User: The target is a Trm112 family protein from a Gammaproteobacteria bacterium.

Target sequence: MDKKLLSILCCPVTHKGLSLARSSVLSSVNTAIEAGELLNRDGAVVTEKLKEALVTDDGKTLYPINDGIPVLLEGEACALDQLR

Starting antibody Fv, numbered sequentially along each chain: VH: QVQLVQSGAEVKKPGSSVKVSCKASGGTSGMFVVGWVRQAPGQGLEWVGSVIPVYGTTNYARKFQGRVTITADKSSNIAYMELTSLRFEDTAVYYCARGFINMRYLPEGGYNELFYVWGQGTTVTVSS VL: QSALTQPPSASGSPGQSVTISCTGTYNDVGKYNAVSWYQQHAGKVPKLMIFEASERLSGVPDRFSGSKSGNTASLTVSGLQAEDEADYYCSSGDSSLKEQVFGGGTKLTVL

A model of the two together, with the target as the first chain:
Amino acid sequence: MDKKLLSILCCPVTHKGLSLARSSVLSSVNTAIEAGELLNRDGAVVTEKLKEALVTDDGKTLYPINDGIPVLLEGEACALDQLR
Amino acid sequence: QVQLVQSGAEVKKPGSSVKVSCKASGGTSGMFVVGWVRQAPGQGLEWVGSVIPVYGTTNYARKFQGRVTITADKSSNIAYMELTSLRFEDTAVYYCARGFINMRYLPEGGYNELFYVWGQGTTVTVSS
Amino acid sequence: QSALTQPPSASGSPGQSVTISCTGTYNDVGKYNAVSWYQQHAGKVPKLMIFEASERLSGVPDRFSGSKSGNTASLTVSGLQAEDEADYYCSSGDSSLKEQVFGGGTKLTVL
């Protein structure tokens, strides 16, 4: 995903800004995915590791990016307080 | 990386209909828009309409209201544009394009679409 | 709804600057910075270059710059090169109609 386009995207719930997840956040998230421990807001277990993701400005919520397409849907968001 | 592949060229008679398909190679879920933009020979780009597949929301240029239907099949990752009552001036290349609704202005009622992935185009020729 | 107004052609010599205008109304160009520019080389599909009036996509050379004042957006190509020869289209949304609109296009010729 071209990061220049972040300026036209926002959290669909809060309308606050988004940034690309740092490599440390992706590593922690993918470790939780591999362990079967990451739930999305719909309560489904996330099963596919992420190459890219978006994080809200407050650092609390993650939205996946799949094949360069942001998944900006509330139910597919992940709360980052699930991570150790 | 998403790629868009459109159906093949069509030759149609005046008064008939055409349905053009646009299949994406990835990105089956998420908040994106699929737009349809045509270009008559030697002419500029003209927006026909769009669909947001996750919501099924469509918008059509007034010029095409009543003659165009844009749909999306989320399960197959294919979008369609159907244009009816074809005229000679409908001869054009029809592009599908994927992109985003500009969310920056949505709270204020603003509207803007950005297209950064384009299909190869489908030539529709209306000829008697 | 009518197309945004662009000059049908523009030209310049290599190394010079060329500015292409895009004039609309308050409801499509003036109210927001949501103006984009597309480049189309002959026989190719369009390519998004600039969005939000002035933001360049990654890989777009910084000699392409966009601006907006009132109901007119502008694309300036500085340090003109042969590969800049293409058609250029502005685009914006009409918020009252919920429609996207393109300009009529400008053929840029490098002399």
């Amino acid at each position: 995903m071209d990061k220049k386009l972040l300026s036209i995207l926002c959290c669909p719930v809060t309308h606050k800004g988004l940034s690309l997840a740092r490599s440390s956040v992706l590593s922690s998230v993918n470790t939780a995915i591999e362990a079967g421990e990451l739930l999305n807001r719909d309560g489904a277990v996330v099963t596919e590791k992420l190459k890219e993701a978006l994080v809200t400005d407050d650092g609390k919520t993650l939205y996946p990016i799949n094949d360069g397409i942001p998944v900006l849907l509330e139910g597919e968001a992940c709360a980052l307080d699930q991570l150790r | 990386q998403v790629q868009l592949v459109q159906s093949g060229a069509e030759v149609k008679k005046p008064g008939s209909s055409v349905k053009v398909s646009c299949k994406a190679s990835g990105g089956t879920s998420g908040m994106f828009v699929v737009g349809w933009v045509r270009q008559a020979p030697g002419q500029g780009l003209e927006w026909v309409g769009s669909v947001i597949p996750v919501y099924g929301t469509t918008n059509y240029a007034r010029k095409f209201q009543g003659r165009v239907t844009i749909t999306a099949d989320k399960s197959s990752n294919i979008a369609y544009m159907e244009l009816t009552s074809l005229r000679f001036e409908d001869t054009a290349v029809y592009y599908c394009a994927r992109g985003f609704i500009n969310m920056r202005y949505l709270p204020e009622g603003g509207y803007n679409e950005l297209f950064y992935v384009w299909g190869q185009g489908t030539t529709v020729t209306v000829s008697s | 709804q009518s197309a945004l107004t662009q000059p049908p052609s523009a030209s310049g010599s290599p190394g010079q600057s060329v500015t292409i205008s895009c004039t609309g109304t308050y409801n499509d160009v003036g109210k927001y910075n949501a103006v984009s520019w597309y480049q189309q080389h002959a026989g190719k599909v369009p390519k998004l270059m600039i969005f939000e009036a002035s933001e360049r996509l990654s890989g777009v050379p910084d000699r392409f710059s966009g601006s907006k004042s009132g109901n007119t957006a502008s694309l300036t190509v500085s340090g003109l090169q042969a590969e800049d020869e293409a058609d250029y289209y502005c685009s914006s949304g009409d918020s009252s109609l919920k429609e996207q609109v393109f300009g009529g296009g400008t053929k840029l010729t490098v002399l």

Reply: All the structures and binding outcomes here are computational predictions, and none has been measured.

User: Relative to the starting design as parent, would VL F51W be expected to raise or lower binding?

Reply: Lower it, most likely, and by a lot. VL F51, a framework residue, rests against K4, L5 and I8 of a target helix. With tryptophan, the complex cannot be modelled reliably, which suggests the larger ring doesn't fit there.

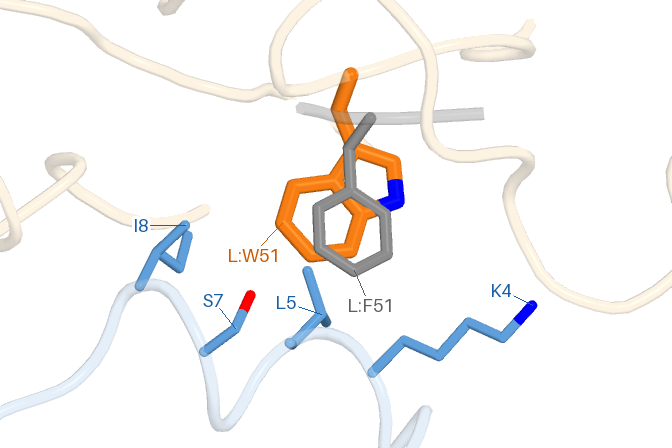
VL F51W beside target K4, L5, S7 and I8, with the old side chain gray, the new one orange and the target's residues blue. Dashes in these pictures mark polar contacts in a single prediction; the text follows the consensus of the predictions, so the two can differ.

User: Is predicted binding diminished in the VH F100L variant?

Reply: No, it is about the same, so the parent stays. In CDR-H3, leucine keeps phenylalanine's contacts with target L5 and L9 and trades P70 for M1 and I8. Elsewhere, VH Y116 reaches target M1, while VH G27, VH F32 and VL L57 lose contacts. The gains and losses may simply cancel.

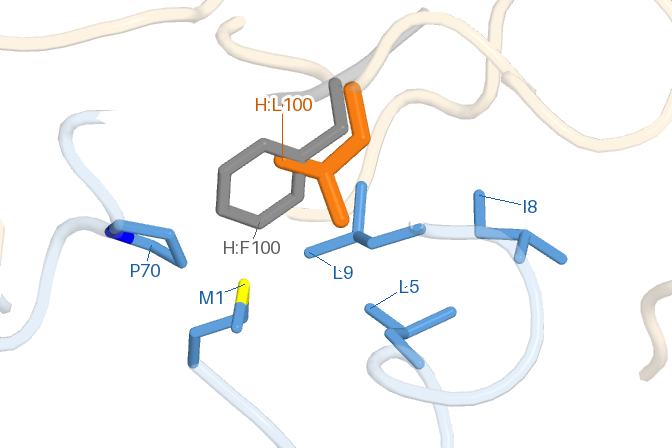
VH F100L with target M1, L5, I8, L9 and P70.

User: What's VH S29L + VH R98K + VL L57F likely to do to binding?

Reply: Likely diminish it sharply. In the parent, VH S29 and VH R98 only graze the target around I69, while VL L57 lies against target D2 and L5. The variant has no dependable binding mode, and no single mutation can be blamed.

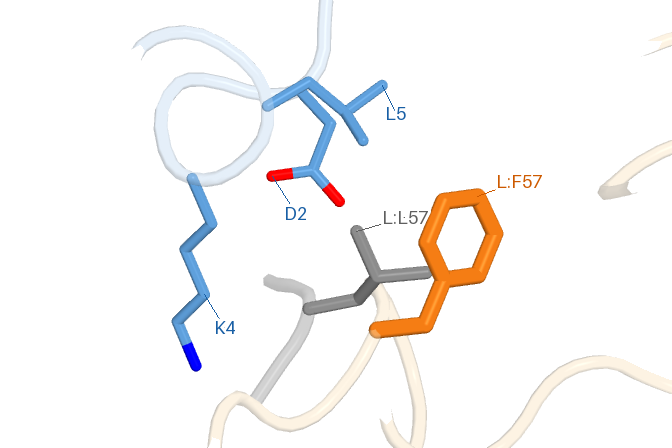
VL L57F with target D2, K4 and L5.

User: Would VL E52Y be expected to raise or lower binding?

Reply: Lower it, most likely. Tyrosine keeps this CDR-L2 position's contact with target I8, and adds contact with S7 and a hydrogen bond to its backbone. VH R104 gains contacts too. None of that explains the decline, a reminder that more contacts need not make a better design.

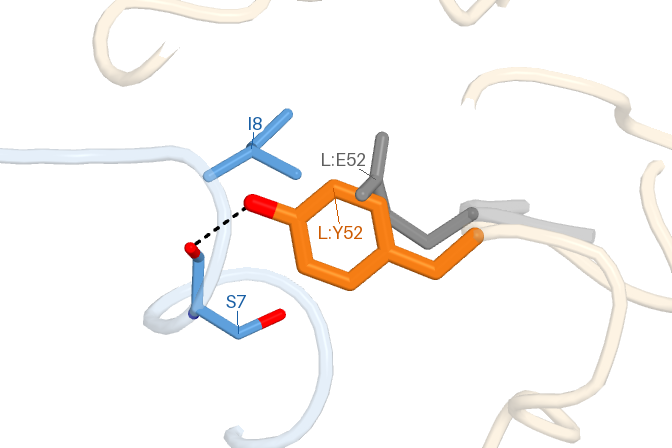
VL E52Y with target S7 and I8.

User: Is predicted binding diminished with VH S29Y + VH F32Y + VH Y55R?

Reply: No, it is enhanced, and this becomes the parent. Where serine hardly reached the target, VH Y29 in CDR-H1 lies across target V71, L73 and E76 and hydrogen-bonds to E76. VH Y32 keeps the contact with target I69, VH R55 remains at the fringe of L73, and VH G27 loses its backbone bond to D67. A ring covering hydrophobic surface while its hydroxyl meets a carboxylate plausibly explains the gain, though this step doesn't separate the mutations.

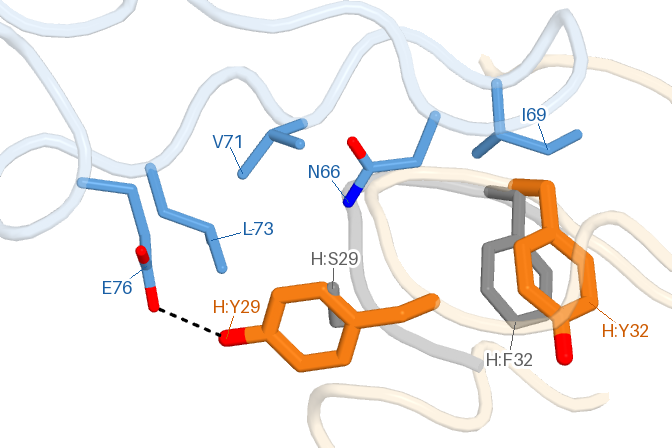
VH S29Y + VH F32Y with target N66, I69, V71, L73 and E76.

User: What's VH R98S + VL R56P likely to do?

Reply: Likely weaken binding greatly. VL P56 preserves the backbone hydrogen bond to target K4, but VH S98 loses arginine's faint touch on I69, and VH Y29 lets go of target L73 and E76. Either mutation might disturb how the loops sit.

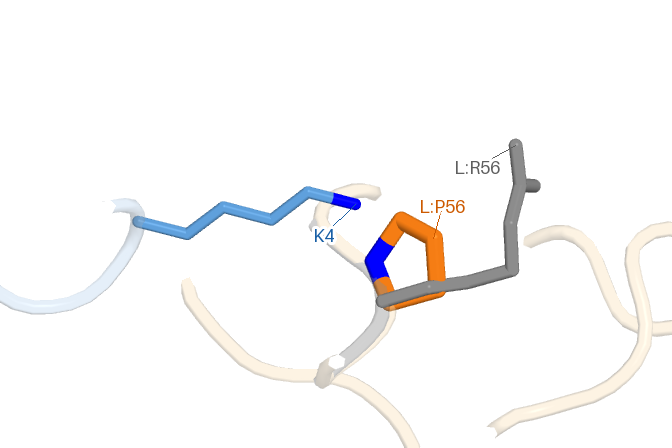
VL R56P near target K4, with the old binder laid onto the new pose.

User: Would VH Y29F + VH F100V be expected to raise or lower binding?

Reply: Lower it, most likely. VH F29 still covers target V71, L73 and E76, but has no hydroxyl to bond with E76. VH V100 trades target L5 and P70 for M1, and VH V54 slips off L73, though a few contacts form elsewhere. The missing hydrogen bond is a suspect, but this pair alone can't settle it.

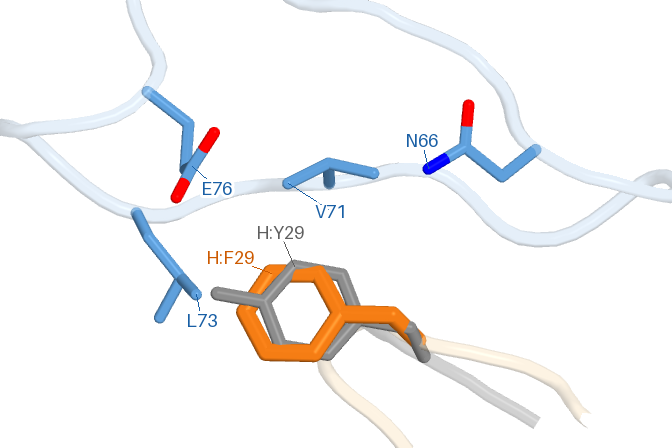
VH Y29F with target N66, V71, L73 and E76.

User: Is predicted binding diminished in the VH R104I variant?

Reply: Yes, severely. VH R104 in CDR-H3 makes a backbone-to-backbone hydrogen bond with target I8, and with isoleucine no convincing complex emerges. Even a backbone contact can depend on the side chain, perhaps here because a beta-branched residue favors a different loop shape.

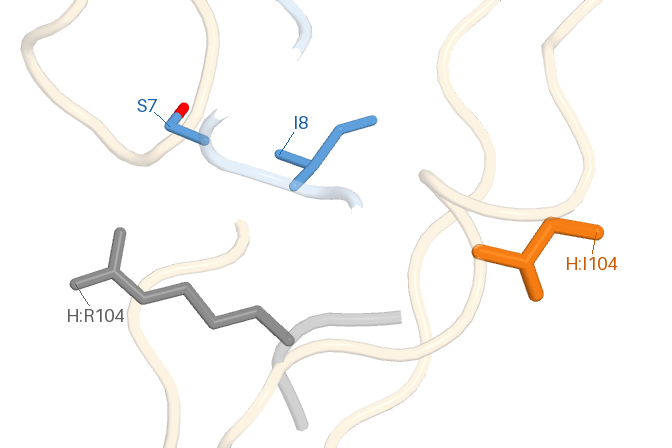
VH R104I near target S7 and I8, with the variant laid onto the earlier design's pose.

User: What's VH G30Y + VH M31Q + VL F51D likely to do?

Reply: Likely diminish binding drastically. In the parent, VH G30 skims target I69 to V71, and VH M31 pairs its backbone with P70 and V71 while touching V71, L72 and L73. The variant adds bulk and polarity there and puts a charge where VL F51 met target L5 and I8. Any of these could explain why its placement becomes uncertain.

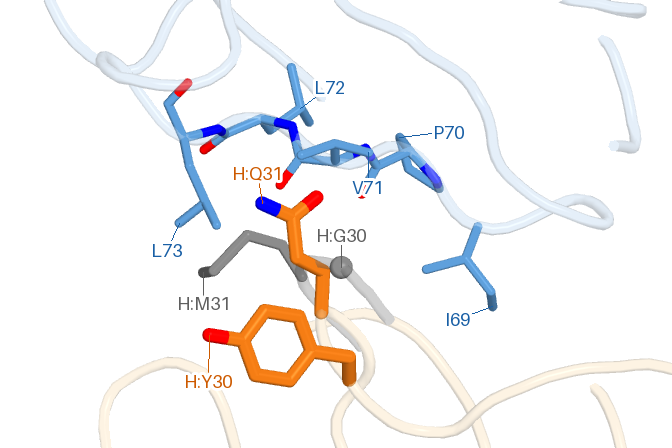
VH G30Y + VH M31Q near target I69 to L73, with the variant laid onto the earlier design's pose.

User: Would VH V54T + VH Y116V be expected to raise or lower binding?

Reply: Lower it substantially, most likely. The more polar threonine in CDR-H2 loses valine's hold on target L73, and the short valine in CDR-H3 scarcely reaches L5, which tyrosine covered. VH Y29 also loses target L73 and E76, so both ends of the interface appear to loosen.

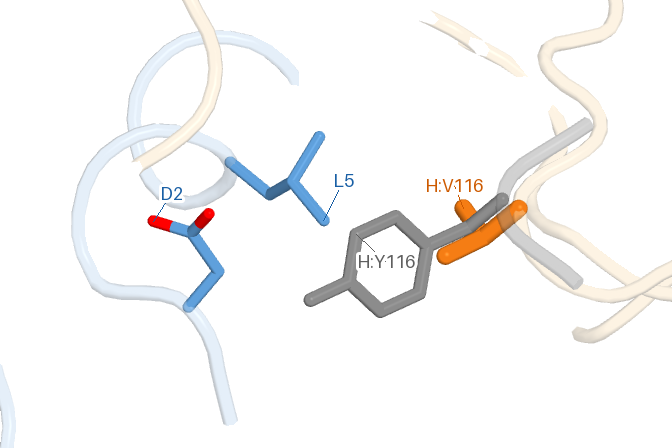
VH Y116V with target D2 and L5.

User: Is predicted binding diminished with VH M103D + VH L114I?

Reply: Yes, heavily, and no trustworthy pose remains. VH M103 bonds backbone to backbone with target I8 and nestles against L9, C10 and P12, while VH L114 touches I8. Aspartate is probably costly on so nonpolar a patch, although the isoleucine may contribute.

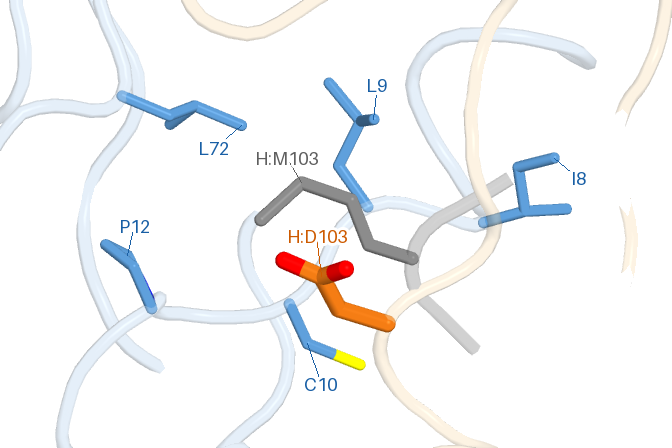
VH M103D with target I8, L9, C10, P12 and L72.

User: What's VH M103Y + VL E52Y + VL L57V likely to do?

Reply: Likely cut binding steeply, with no settled complex to inspect. A rigid ring replaces the flexible methionine against target L9, C10 and P12, and a shorter side chain faces D2 and L5. Since VL E52Y was unfavorable alone in an earlier parent, the loss can't be pinned on VH M103Y.

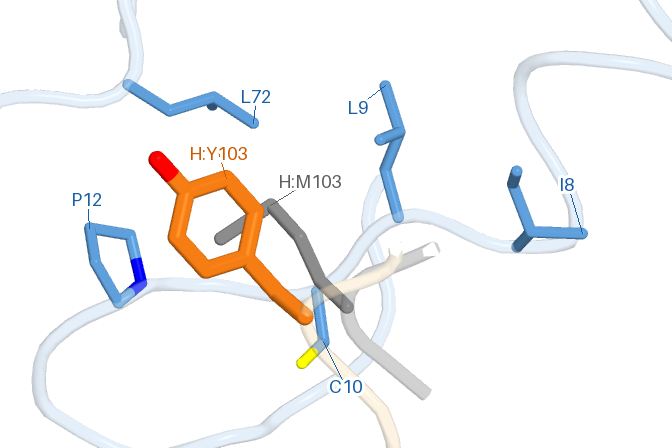
VH M103Y with target I8, L9, C10, P12 and L72.

User: Would VH V54L + VH I101K + VH Y116D be expected to raise or lower binding?

Reply: Lower it markedly, most likely. Each position keeps its target neighbors: VH L54 meets L73, VH K101 brushes I8 and L9, and VH D116 meets L5. But aspartate is a poor partner for leucine, and VH Y29 again loses target L73 and E76. These may outweigh the contacts gained by VH F100 and VH R104.

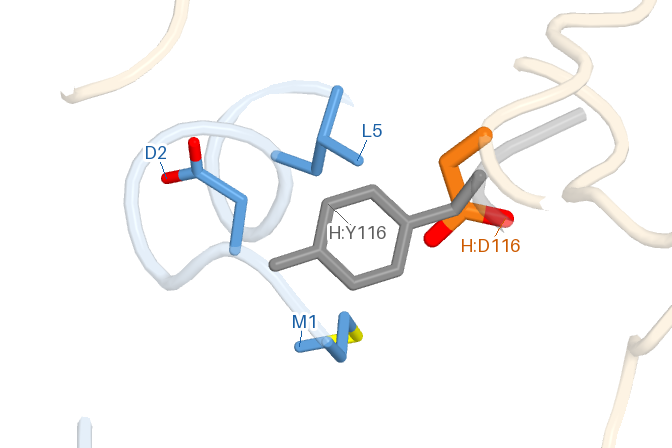
VH Y116D with target M1, D2 and L5.

User: Is predicted binding diminished with VH F100V alone?

Reply: No, it is enhanced, making this the new parent. Valine gives up target P70 but touches M1, L5, I8 and L9. VH Y116 gains target M1 and VH R104 bonds to the backbone of S7, although VL L57 loses L5. The compact side chain may seat better here, though leucine made similar contacts in the starting design without benefit. The result also points to VH Y29F as the liability in the earlier pair, supporting a role for the hydroxyl.

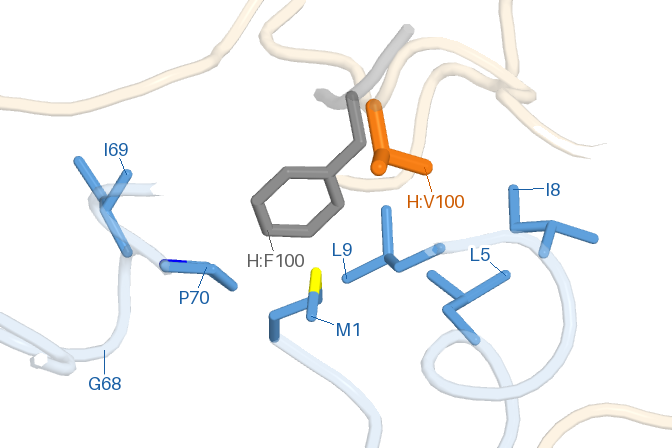
VH F100V with target M1, L5, I8, L9, G68, I69 and P70.

User: What's VH G27N + VH T28S likely to do?

Reply: Likely enhance binding, and both mutations carry forward. These CDR-H1 positions stay peripheral: VH N27 grazes target N66 and D67 rather than D67 and I69, and VH S28 still skims I69. VH V100 even loses target L5, so the contacts don't account for the gain.

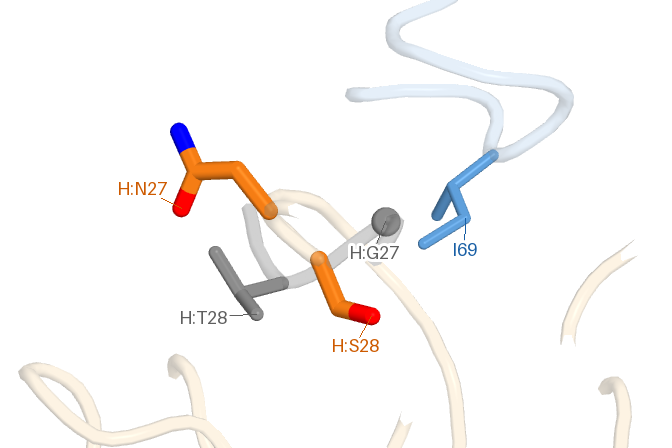
VH G27N + VH T28S near target I69, with the old binder laid onto the new pose.

User: Would VH I101E be expected to raise or lower binding?

Reply: Neither; it would likely leave binding about unchanged, so isoleucine stays. Both side chains only brush target I8 and L9, which may be why a charge is tolerated. VH M31 loses its backbone bond to target V71 at no evident cost.

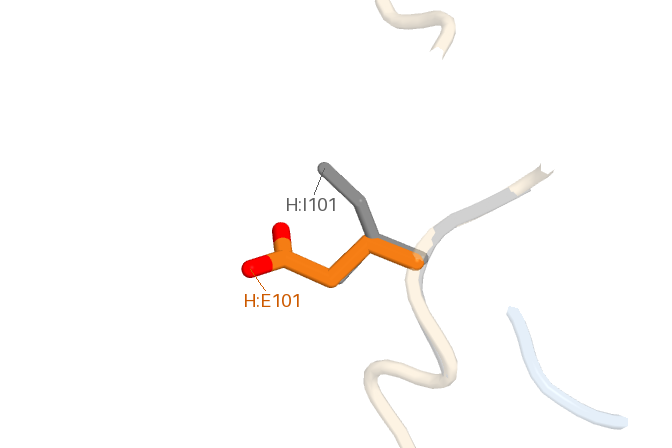
VH I101E, with no target residue close enough to be drawn.

User: Is predicted binding diminished with VH S28I + VL F51L?

Reply: Yes, greatly, and the pose becomes unreliable. Isoleucine adds bulk beside target I69, while leucine removes the ring that spanned K4, L5 and I8. Earlier results make VL F51L a suspect, but it isn't isolated here.

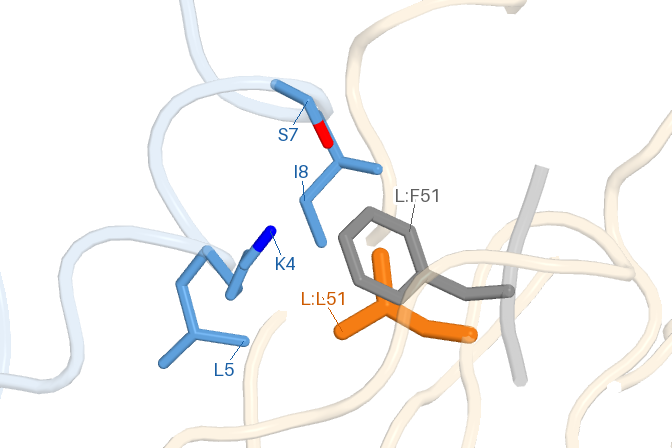
VL F51L with target K4, L5, S7 and I8.

User: What's VH G30S likely to do?

Reply: Likely diminish binding sharply. VH G30 makes only glancing contact with target I69, P70 and V71, yet serine leaves no credible complex. There may be no room for a side chain, or the loop may need a backbone shape that glycine adopts more readily.

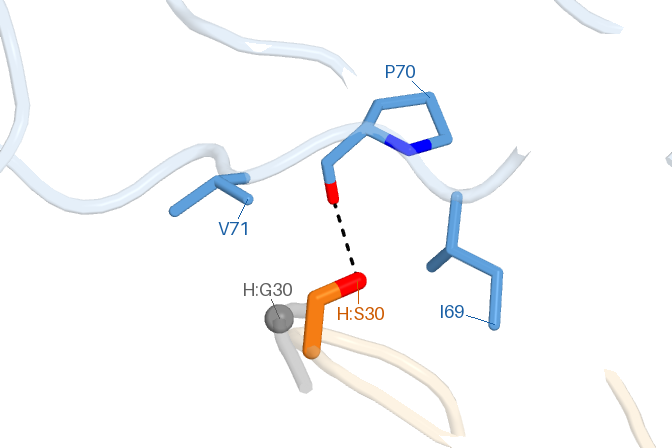
VH G30S with target I69, P70 and V71.

User: Which design comes out best overall?

Reply: The one carrying VH G27N + T28S + S29Y + F32Y + Y55R + F100V, with VL unchanged. It is predicted to bind far better than the start, with a confidently modelled interface.

Its sequence is: VH: QVQLVQSGAEVKKPGSSVKVSCKASGNSYGMYVVGWVRQAPGQGLEWVGSVIPVRGTTNYARKFQGRVTITADKSSNIAYMELTSLRFEDTAVYYCARGVINMRYLPEGGYNELFYVWGQGTTVTVSS VL: QSALTQPPSASGSPGQSVTISCTGTYNDVGKYNAVSWYQQHAGKVPKLMIFEASERLSGVPDRFSGSKSGNTASLTVSGLQAEDEADYYCSSGDSSLKEQVFGGGTKLTVL

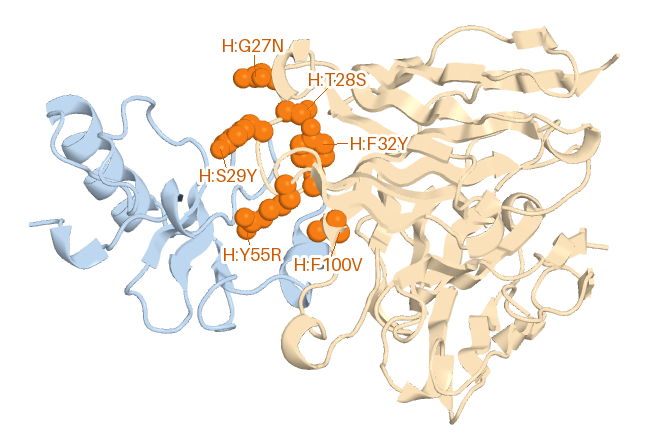
The whole final complex, with the target pale blue, the binder pale orange and the side chains that differ from the start as orange spheres.

User: So what does this target want from a binder?

Reply: The predictions favor covering two largely hydrophobic patches, secured by backbone hydrogen bonds. Around target M1 to P12, they favor a compact valine at VH 100, phenylalanine at VL 51, and VH R104 bonding to the backbone of target S7 and I8. VH M103, VH L114, VH Y116 and VL L57 supply further nonpolar contact, though they were changed only in combinations.

Around target I69 to E76, they favor tyrosine at VH 29, with its ring on V71 and L73 and its hydroxyl reaching E76. Beside it, VH 30 is best left as glycine, while VH M31 pairs with the target backbone, VH Y32 covers I69 and VH V54 covers L73.

They disfavor tryptophan at VL 51, tyrosine at VL 52, isoleucine at VH 104 and even a serine at VH 30. Less certainly, they argue against charges at the hydrophobic contacts of VL 51, VH 103 and VH 116, whereas the peripheral VH 101 tolerates glutamate.